# Editing a minibinder against the UPF0301 protein Nmul_A2478

The target is Nmul_A2478, a UPF0301 family protein from Pseudomonadota, and the binder is a 93-residue minibinder. All structures and binding effects described here are computed, and none has been measured.

Target sequence: MQSVDLTHHFLIAMPAMTDPFFAKTLTYICEHSDQGALGLVVNRPIDLTLKDLLDQLDISSDDQLTRRFPIMFGGPIQLDRGFVLHQPVGEWQSTMAVNDDVGLTTSLDILRAIANGESPRQLLVALGYSGWAPGQIEHELSRNAWLTVPASPAIIFELPAEERLTAAMRLLGVDFSSLSDEVGHA

Starting binder: LADTFEVKMFRMIREEIRDLLAIVEDAAGNGAELSDDDWKANLSHLKLNRRQLAEIVERLEAEGAPEDLLRFFQETYDEADEAVRAYEEFRAQ

The predicted pose of the binder on its target:
């Protein structure tokens, strides 16, 4: 029996997080089970556009979206593979449904669709992903490495990367607003 | 076989590899058209899969991973390698 299911949650790196891959990161957990966890860092753009990625894969694109669309550093595993987080879940060949609303896909068909201007309604593209061994994320939580909050897709898909961490803190800060109300009682 | 994210992902990638192999086999055996652009993108994608599978196998060997996990990724590598060779052979002229 799992005591916590972090699927579709954000992990917010605590200030004490010193690992250079994860300091000051916002991570979206795509799957969490007794077999471990998988996530994508969603607030750390790299110096590549989607056009650059498609060119490296020999996928031609003349769509204007791809020329300026940023790519995120998703994590250190499989750094040369694009992972597309998207809405709706759709019927792409390799989609792993996070829930009824969000999918994670790495197959050629979604990349071709994006290149042809037929992308999903909402998307984030990352290179690489973050993985946790069985028990690892639970151990890191017990050591206060992360704060957790249920994810908002709007933060992933509708905000620029530099605003995402602050917006996620605000989701958590709804509870901190209760603390502000307590100060008002004094 | 533990159903980790890597296993789930590569089960789906294995099916994609099989579908891409079927495309080039149909072109070669039945004269179906396979455009140069599709051939190039399909081959590039298969080479990416093969490279990543080789890296996973190497890591699992170094970690002393369970035999069934290692076998799954070795078999998937073999299928990716077969598909790459089929694409290369199709254009070997």
């Amino acid at each position: 029996m799992q005591s916590v299911d972090l699927t579709h949650h954000f992990l917010i790196a605590m200030p004490a997080m010193t690992d250079p891959f994860f300091a000051k990161t916002l991570t979206y957990i795509c799957e969490h089970s007794d077999q471990g966890a998988l996530g994508l860092v969603v607030n750390r753009p790299i110096d590549l556009t989607l056009k650059d990625l498609l060119d490296q894969l020999d996928i031609s694109s003349d769509d204007q979206l791809t020329r300026r669309f940023p790519i995120m550093f998703g994590g250190p595993i499989q750094l040369d593979r694009g992972f597309v987080l998207h809405q709706p879940v759709g019927e792409w060949q390799s989609t792993m449904a996070v829930n009824d609303d969000v999918g994670l896909t790495t197959s050629l068909d979604i990349l071709r669709a994006i290149a042809n201007g037929e992308s999903p309604r909402q998307l984030l593209v990352a290179l690489g992903y973050s993985g946790w061994a069985p028990g690892q994320i639970e151990h890191e939580l017990s050591r206060n490495a992360w704060l957790t909050v249920p994810a908002s897709p709007a933060i992933i898909f509708e905000l620029p990367a530099e605003e995402r961490l602050t917006a996620a803190m605000r989701l958590l800060g709804v509870d901190f607003s209760s603390l502000s109300d307590e100060v008002g009682h004094a | 076989l533990a159903d980790t994210f890597e296993v789930k992902m590569f089960r789906m990638i294995r099916e994609e590899i099989r579908d891409l192999l079927a495309i080039v086999e149909d072109a070669a055996g039945n004269g179906a058209e396979l455009s140069d652009d599709d051939w190039k993108a399909n081959l590039s994608h298969l080479k990416l899969n093969r490279r990543q599978l080789a890296e996973i196998v190497e890591r699992l060997e170094a970690e002393g991973a369970p035999e069934d996990l290692l076998r799954f990724f070795q078999e998937t590598y073999d299928e990716a390698d077969e598909a790459v060779r089929a694409y290369e052979e199709f254009r070997a002229q």

The site includes the target's strand residues E31, L38, F83 and Y129, loop residues such as D58, Q78, D80, R81 and Q93 to M96, and a stretch from T106 to R112 that runs into a helix. The binder meets it with its first two helices. Each mutant is made from the best design so far, the incumbent, and compared with it. Edits always name binder residues.

## M12Q + H45A

What happens when the first helix takes a polar glutamine and the second trades histidine for alanine? The pair is predicted to be strongly deleterious. In the incumbent, M12 packs against the target's S94 and H45 against its L108. Alanine has little reach and glutamine is less suited to nonpolar packing, so either could be responsible. The mutant has no reliable pose to inspect, and the starting design stays.

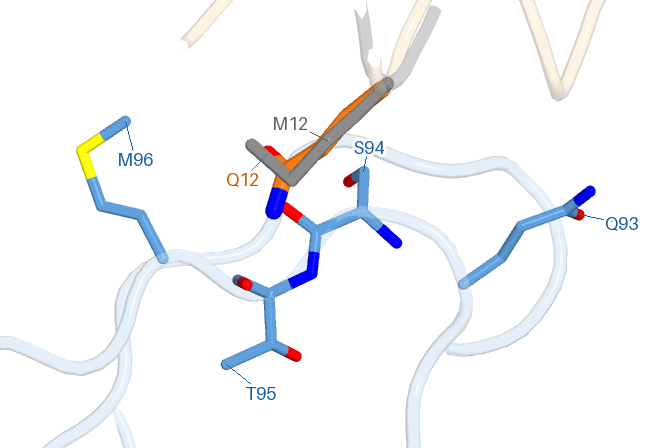
M12Q laid onto the earlier pose near the target's Q93 to M96, with the old side chain gray, the new one orange and target residues blue. These views use one predicted model apiece and draw its polar contacts as dashes; a bond that most other predictions lack is treated as absent in the text.

## K8E + L48I

Can the binder take a charge reversal and a leucine isomer together? The predicted effect is strongly deleterious, with no dependable pose. K8 in the first helix forms a salt bridge with the target's E31, so a glutamate there would face a like charge. Repulsion is a plausible cause, but isoleucine also reshapes the second-helix side chain that rests on the target's D80.

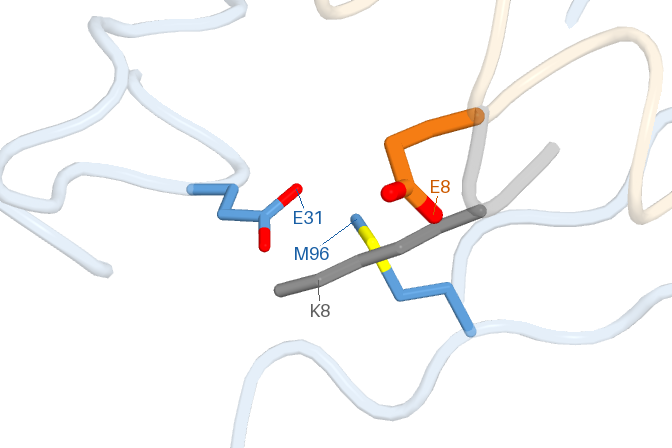
K8E beside the target's E31 and M96.

## D3Y + R51K

How does an aromatic ring near the N-terminus fare alongside a swap of basic residues? This mutant is predicted to be strongly deleterious. D3, in a loop, only grazes the target's Q35, while R51 in the second helix makes a salt bridge with its D80. Lysine keeps that charge, and the old contacts offer no clear reason why the model can no longer place the binder with confidence.

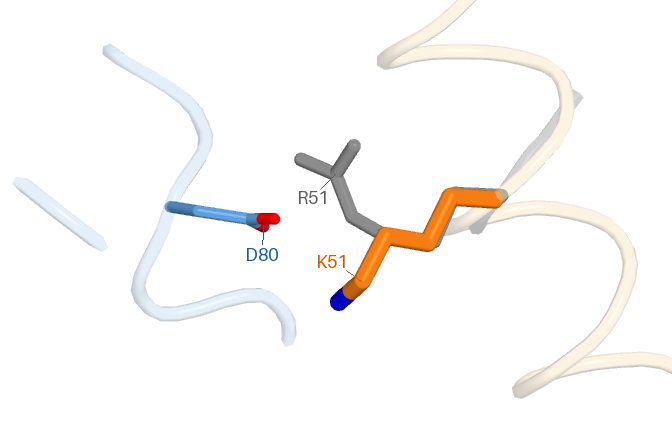
R51K laid onto the earlier pose, with the target's D80.

## K8R + F10W

What if two first-helix residues grow while keeping their character? The change is predicted to be beneficial. R8 retains the salt bridge with the target's E31, and its guanidinium group is well suited to pairing with a carboxylate. Where F10 packed on the target's Q78, W10 only brushes Q78 and R81. Elsewhere, the binder's I13 gains packing against the target's T106. The credit cannot be divided, and both edits enter the incumbent.

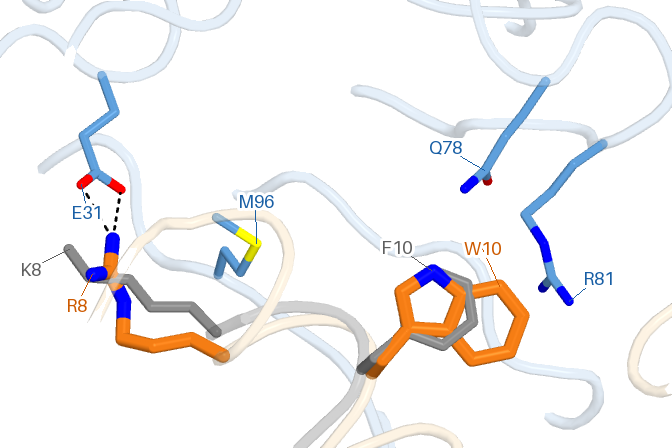
K8R and F10W with the target's E31, Q78, R81 and M96.

## M9V + R51L

Do branched aliphatic residues suit positions 9 and 51? Together they are predicted to be strongly deleterious, leaving no trustworthy pose. M9 in the first helix reaches the target's F83 and T106. Valine is shorter and less comfortable in a helix, so it may leave that patch unfilled. Leucine also gives up R51's salt bridge with the target's D80, and this mutant cannot separate the two effects.

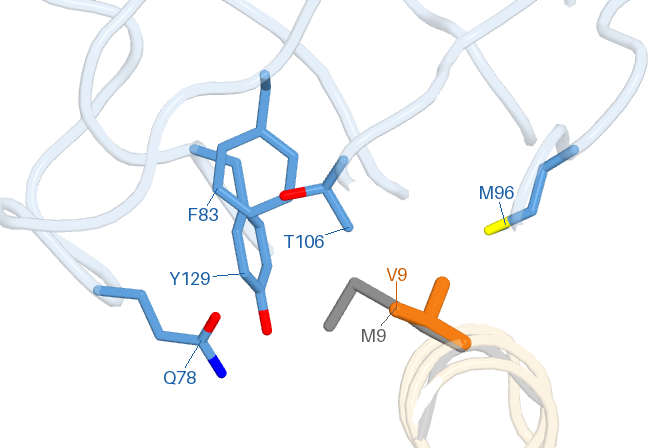
M9V laid onto the earlier pose, near the target's F83, M96, T106 and Y129.

## N49Y

Is there room for tyrosine at position 49 of the second helix? This single edit is predicted to be strongly deleterious. N49 hydrogen-bonds to the target's R81, and with tyrosine no convincing pose emerges. A compact amide can accept a hydrogen bond from arginine at close range, whereas the ring probably crowds the spot and holds its hydroxyl too far out.

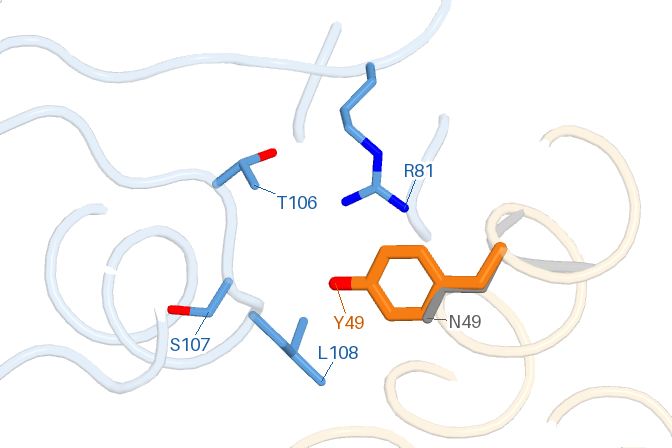
N49Y laid onto the earlier pose, with the target's R81 and T106 to L108.

## F5S + M12L

What comes of trading a ring for serine, and methionine for leucine, in the first helix? The prediction is beneficial. In the incumbent, F5 lies against the target's E31, G36, A37 and L38. S5 still touches L38 and now hydrogen-bonds to E31, an acid that may prefer a hydroxyl neighbor. L12 keeps methionine's contact with the target's S94 but not with M96, which the binder's M9 now packs against. The binder's Q52 also gains packing on the target's Q78. Both edits are carried forward, their separate contributions unknown.

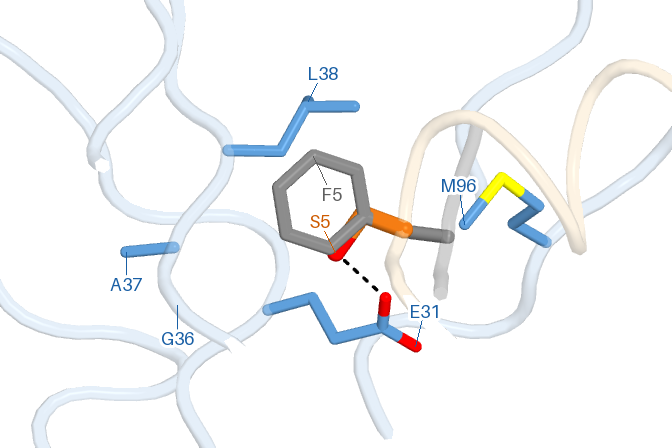
F5S with the target's E31, G36, A37, L38 and M96.

## N42Q + I56D

Does the second helix accept a longer amide and a new acid? The result is predicted to be neutral. N42 hydrogen-bonds to the target's R112, while Q42 settles on its L108 instead, and the binder's D38 loses its backbone hydrogen bond to R112. Position 56 hardly meets the target's Q78 before or after. New packing may offset the lost bonds, and the incumbent is unchanged.

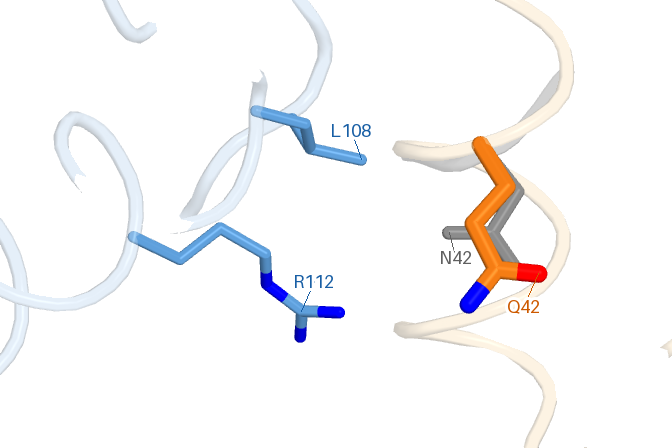
N42Q with the target's L108 and R112.

## H45Y

What does tyrosine do in place of the second helix's histidine? On its own, it is predicted to be beneficial. H45 packs on the target's L108. Y45 keeps that contact, extends its packing to R81 and S107, and hydrogen-bonds to both R81 and the backbone of T106. A longer aromatic side chain with a polar tip appears to match this mix of nonpolar surface and hydrogen-bond partners. Y45 joins the incumbent.

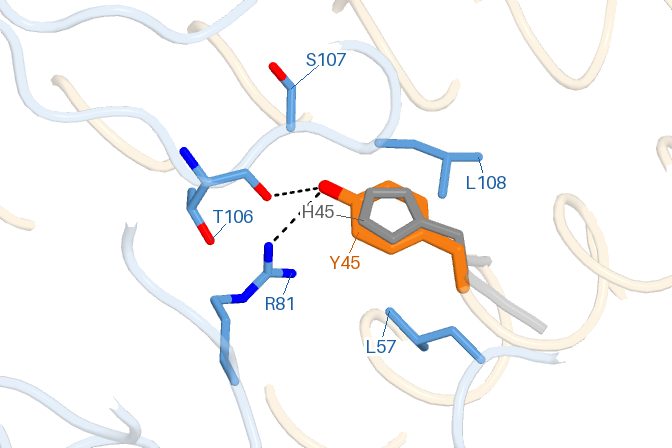
H45Y among the target's L57, R81, T106, S107 and L108.

## K40Y + N49L

How do two more hydrophobic residues fare along the second helix? They are predicted to be strongly deleterious, and the binder's placement becomes uncertain. K40 rests on the target's D58, where tyrosine would remove a complementary charge. Leucine is close to asparagine in size but cannot make N49's hydrogen bond to the target's R81. Taken with N49Y, this suggests that the amide matters, although K40Y may share the blame.

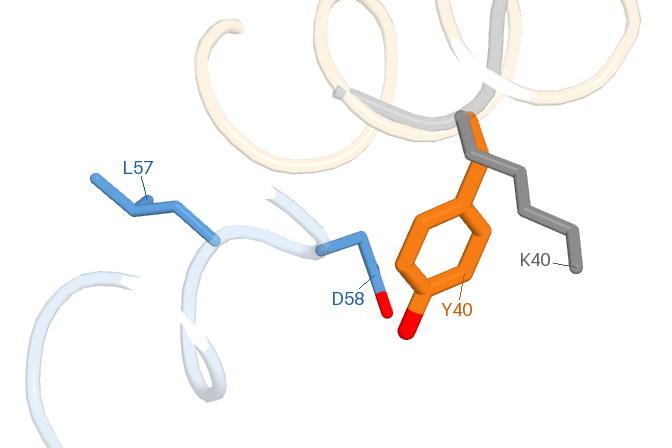
K40Y laid onto the earlier pose, beside the target's L57 and D58.

## E6T + L48E

What follows when one glutamate leaves the first helix and another appears in the second? A strongly deleterious effect is predicted, without a credible pose. E6 makes only glancing contact with the target's Y129. L48 packs on the target's D80, so E48 would set acid against acid. That is the likelier explanation, though threonine could also weaken the first helix.

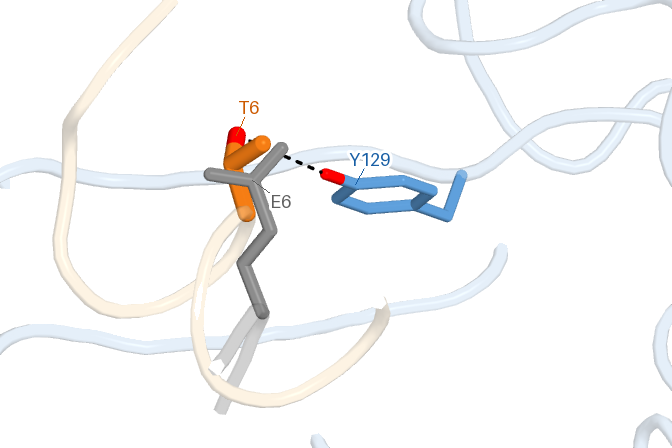
E6T with the target's Y129.

## T4Q + N42Y

Are larger side chains welcome at positions 4 and 42? This pair is predicted to be deleterious. Q4, in the N-terminal loop, packs on the target's Q35, which threonine scarcely reached. Y42 behaves like Q42: it lies on the target's L108, and both its own hydrogen bond to R112 and the one from the binder's D38 backbone are missing. Since the glutamine mutant loses these too and stays level, the difference may lie in the ring's bulk or in the accompanying edits.

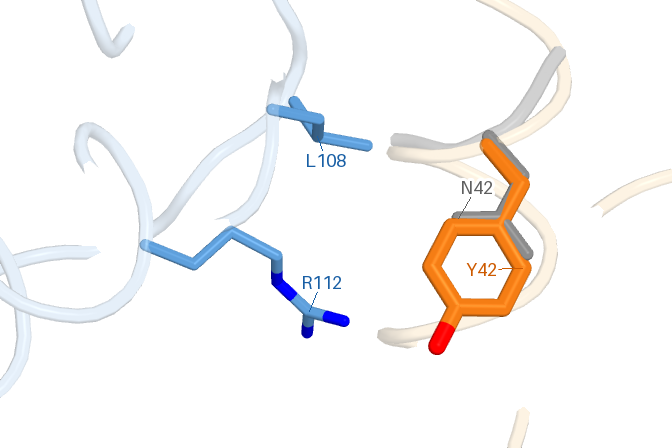
N42Y with the target's L108 and R112.

## E6K + Y45D

What if position 6 turns positive and position 45 negative? The outcome is predicted to be strongly deleterious. E6 is at the fringe of the interface, near the target's Y129, while Y45 spans its R81 and T106 to L108. Aspartate might attract arginine, but it is probably too short and polar to replace the ring. No reliable pose is available to check this, and E6K may contribute.

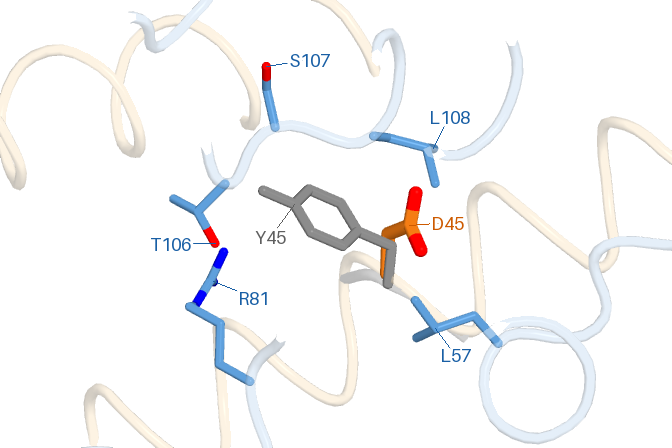
Y45D laid onto the earlier pose, with the target's L57, R81 and T106 to L108.

## W10Y + I13S

Can the first helix manage with a smaller ring and a serine? The combination is predicted to be strongly deleterious, and the model finds no firm placement. In the incumbent, W10 packs on the target's Q78 and I13 on its T106. Tyrosine resembles the phenylalanine that served in the starting design, so suspicion falls more on losing isoleucine's nonpolar bulk, though neither edit is tested alone.

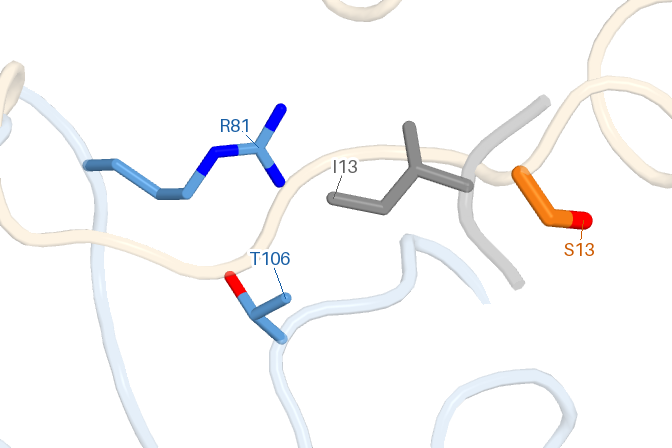
I13S laid onto the earlier pose, near the target's R81 and T106.

## W10N + E16N

What do asparagines bring to positions 10 and 16 of the first helix? Their predicted effect is strongly deleterious. N10 makes no lasting contact where tryptophan met the target's Q78. E16 packs on the target's Q93 and S107 and hydrogen-bonds to the backbone of L108, whereas the shorter N16 bonds to S94. The pose shifts: the binder's M9 leaves the target's M96 and Y129, and Y45 loses its hydrogen bond to R81. Side-chain reach at one or both positions seems to hold the binder in register.

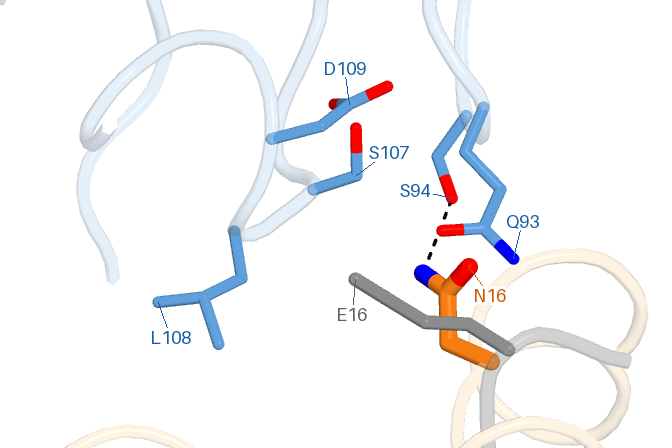
E16N with the target's Q93, S94 and S107 to D109.

## R51A

What happens when the second helix's R51 is trimmed to alanine? The edit is predicted to be neutral. The salt bridge with the target's D80 disappears, A51 has no persistent contact, and the binder's Q52 stops packing on the target's Q78. The bridge thus looks dispensable in this design, and the incumbent stays. In hindsight, D3Y and M9V become the stronger suspects in their mutants, although those were made from earlier incumbents.

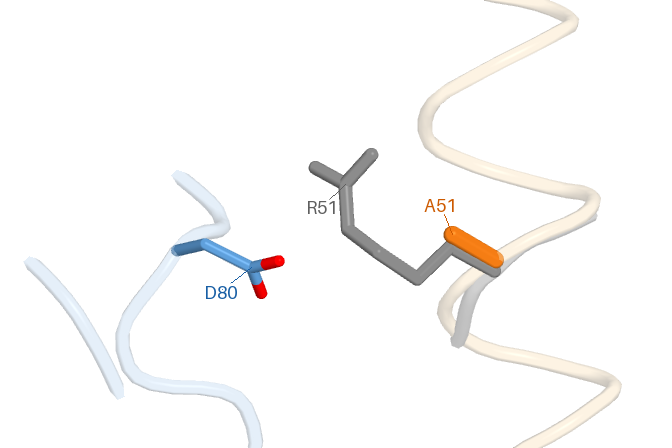
R51A with the target's D80.

## The resulting design

The best design carries F5S + K8R + F10W + M12L + H45Y. It is predicted to be a large improvement on the start, with a confidently modelled interface.

Final binder: LADTSEVRMWRLIREEIRDLLAIVEDAAGNGAELSDDDWKANLSYLKLNRRQLAEIVERLEAEGAPEDLLRFFQETYDEADEAVRAYEEFRAQ

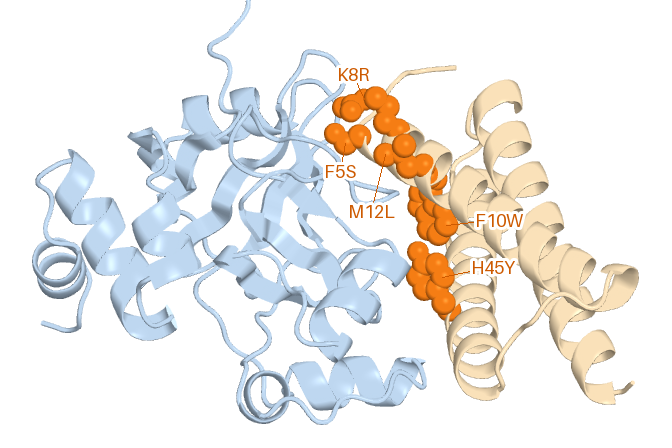
The whole final complex, with the target pale blue, the binder pale orange and the side chains that differ from the start as orange spheres.

## What this target wants from a binder

On the binder's first helix, the predictions favor a hydroxyl at position 5 and a positive charge at 8, both facing the target's E31. They favor a long nonpolar residue at 9 against the target's F83, M96 and Y129, an aromatic at 10, aliphatic residues at 12 and 13, and a glutamate at 16 that reaches the target's L108 backbone. These preferences are inferred from paired edits.

The clearest evidence is on the second helix, where the predictions favor tyrosine at 45, bridging the target's R81 and T106 to L108, and asparagine at 49 for R81. Leucine at 48 and an amide at 42 also fit, while position 51 can do without its charge.

The predictions argue against a bulky ring at 49 and, less certainly, against one at 42, acids facing the target's E31 or D80, and shorter side chains at binder positions 9, 13, 16 and 45.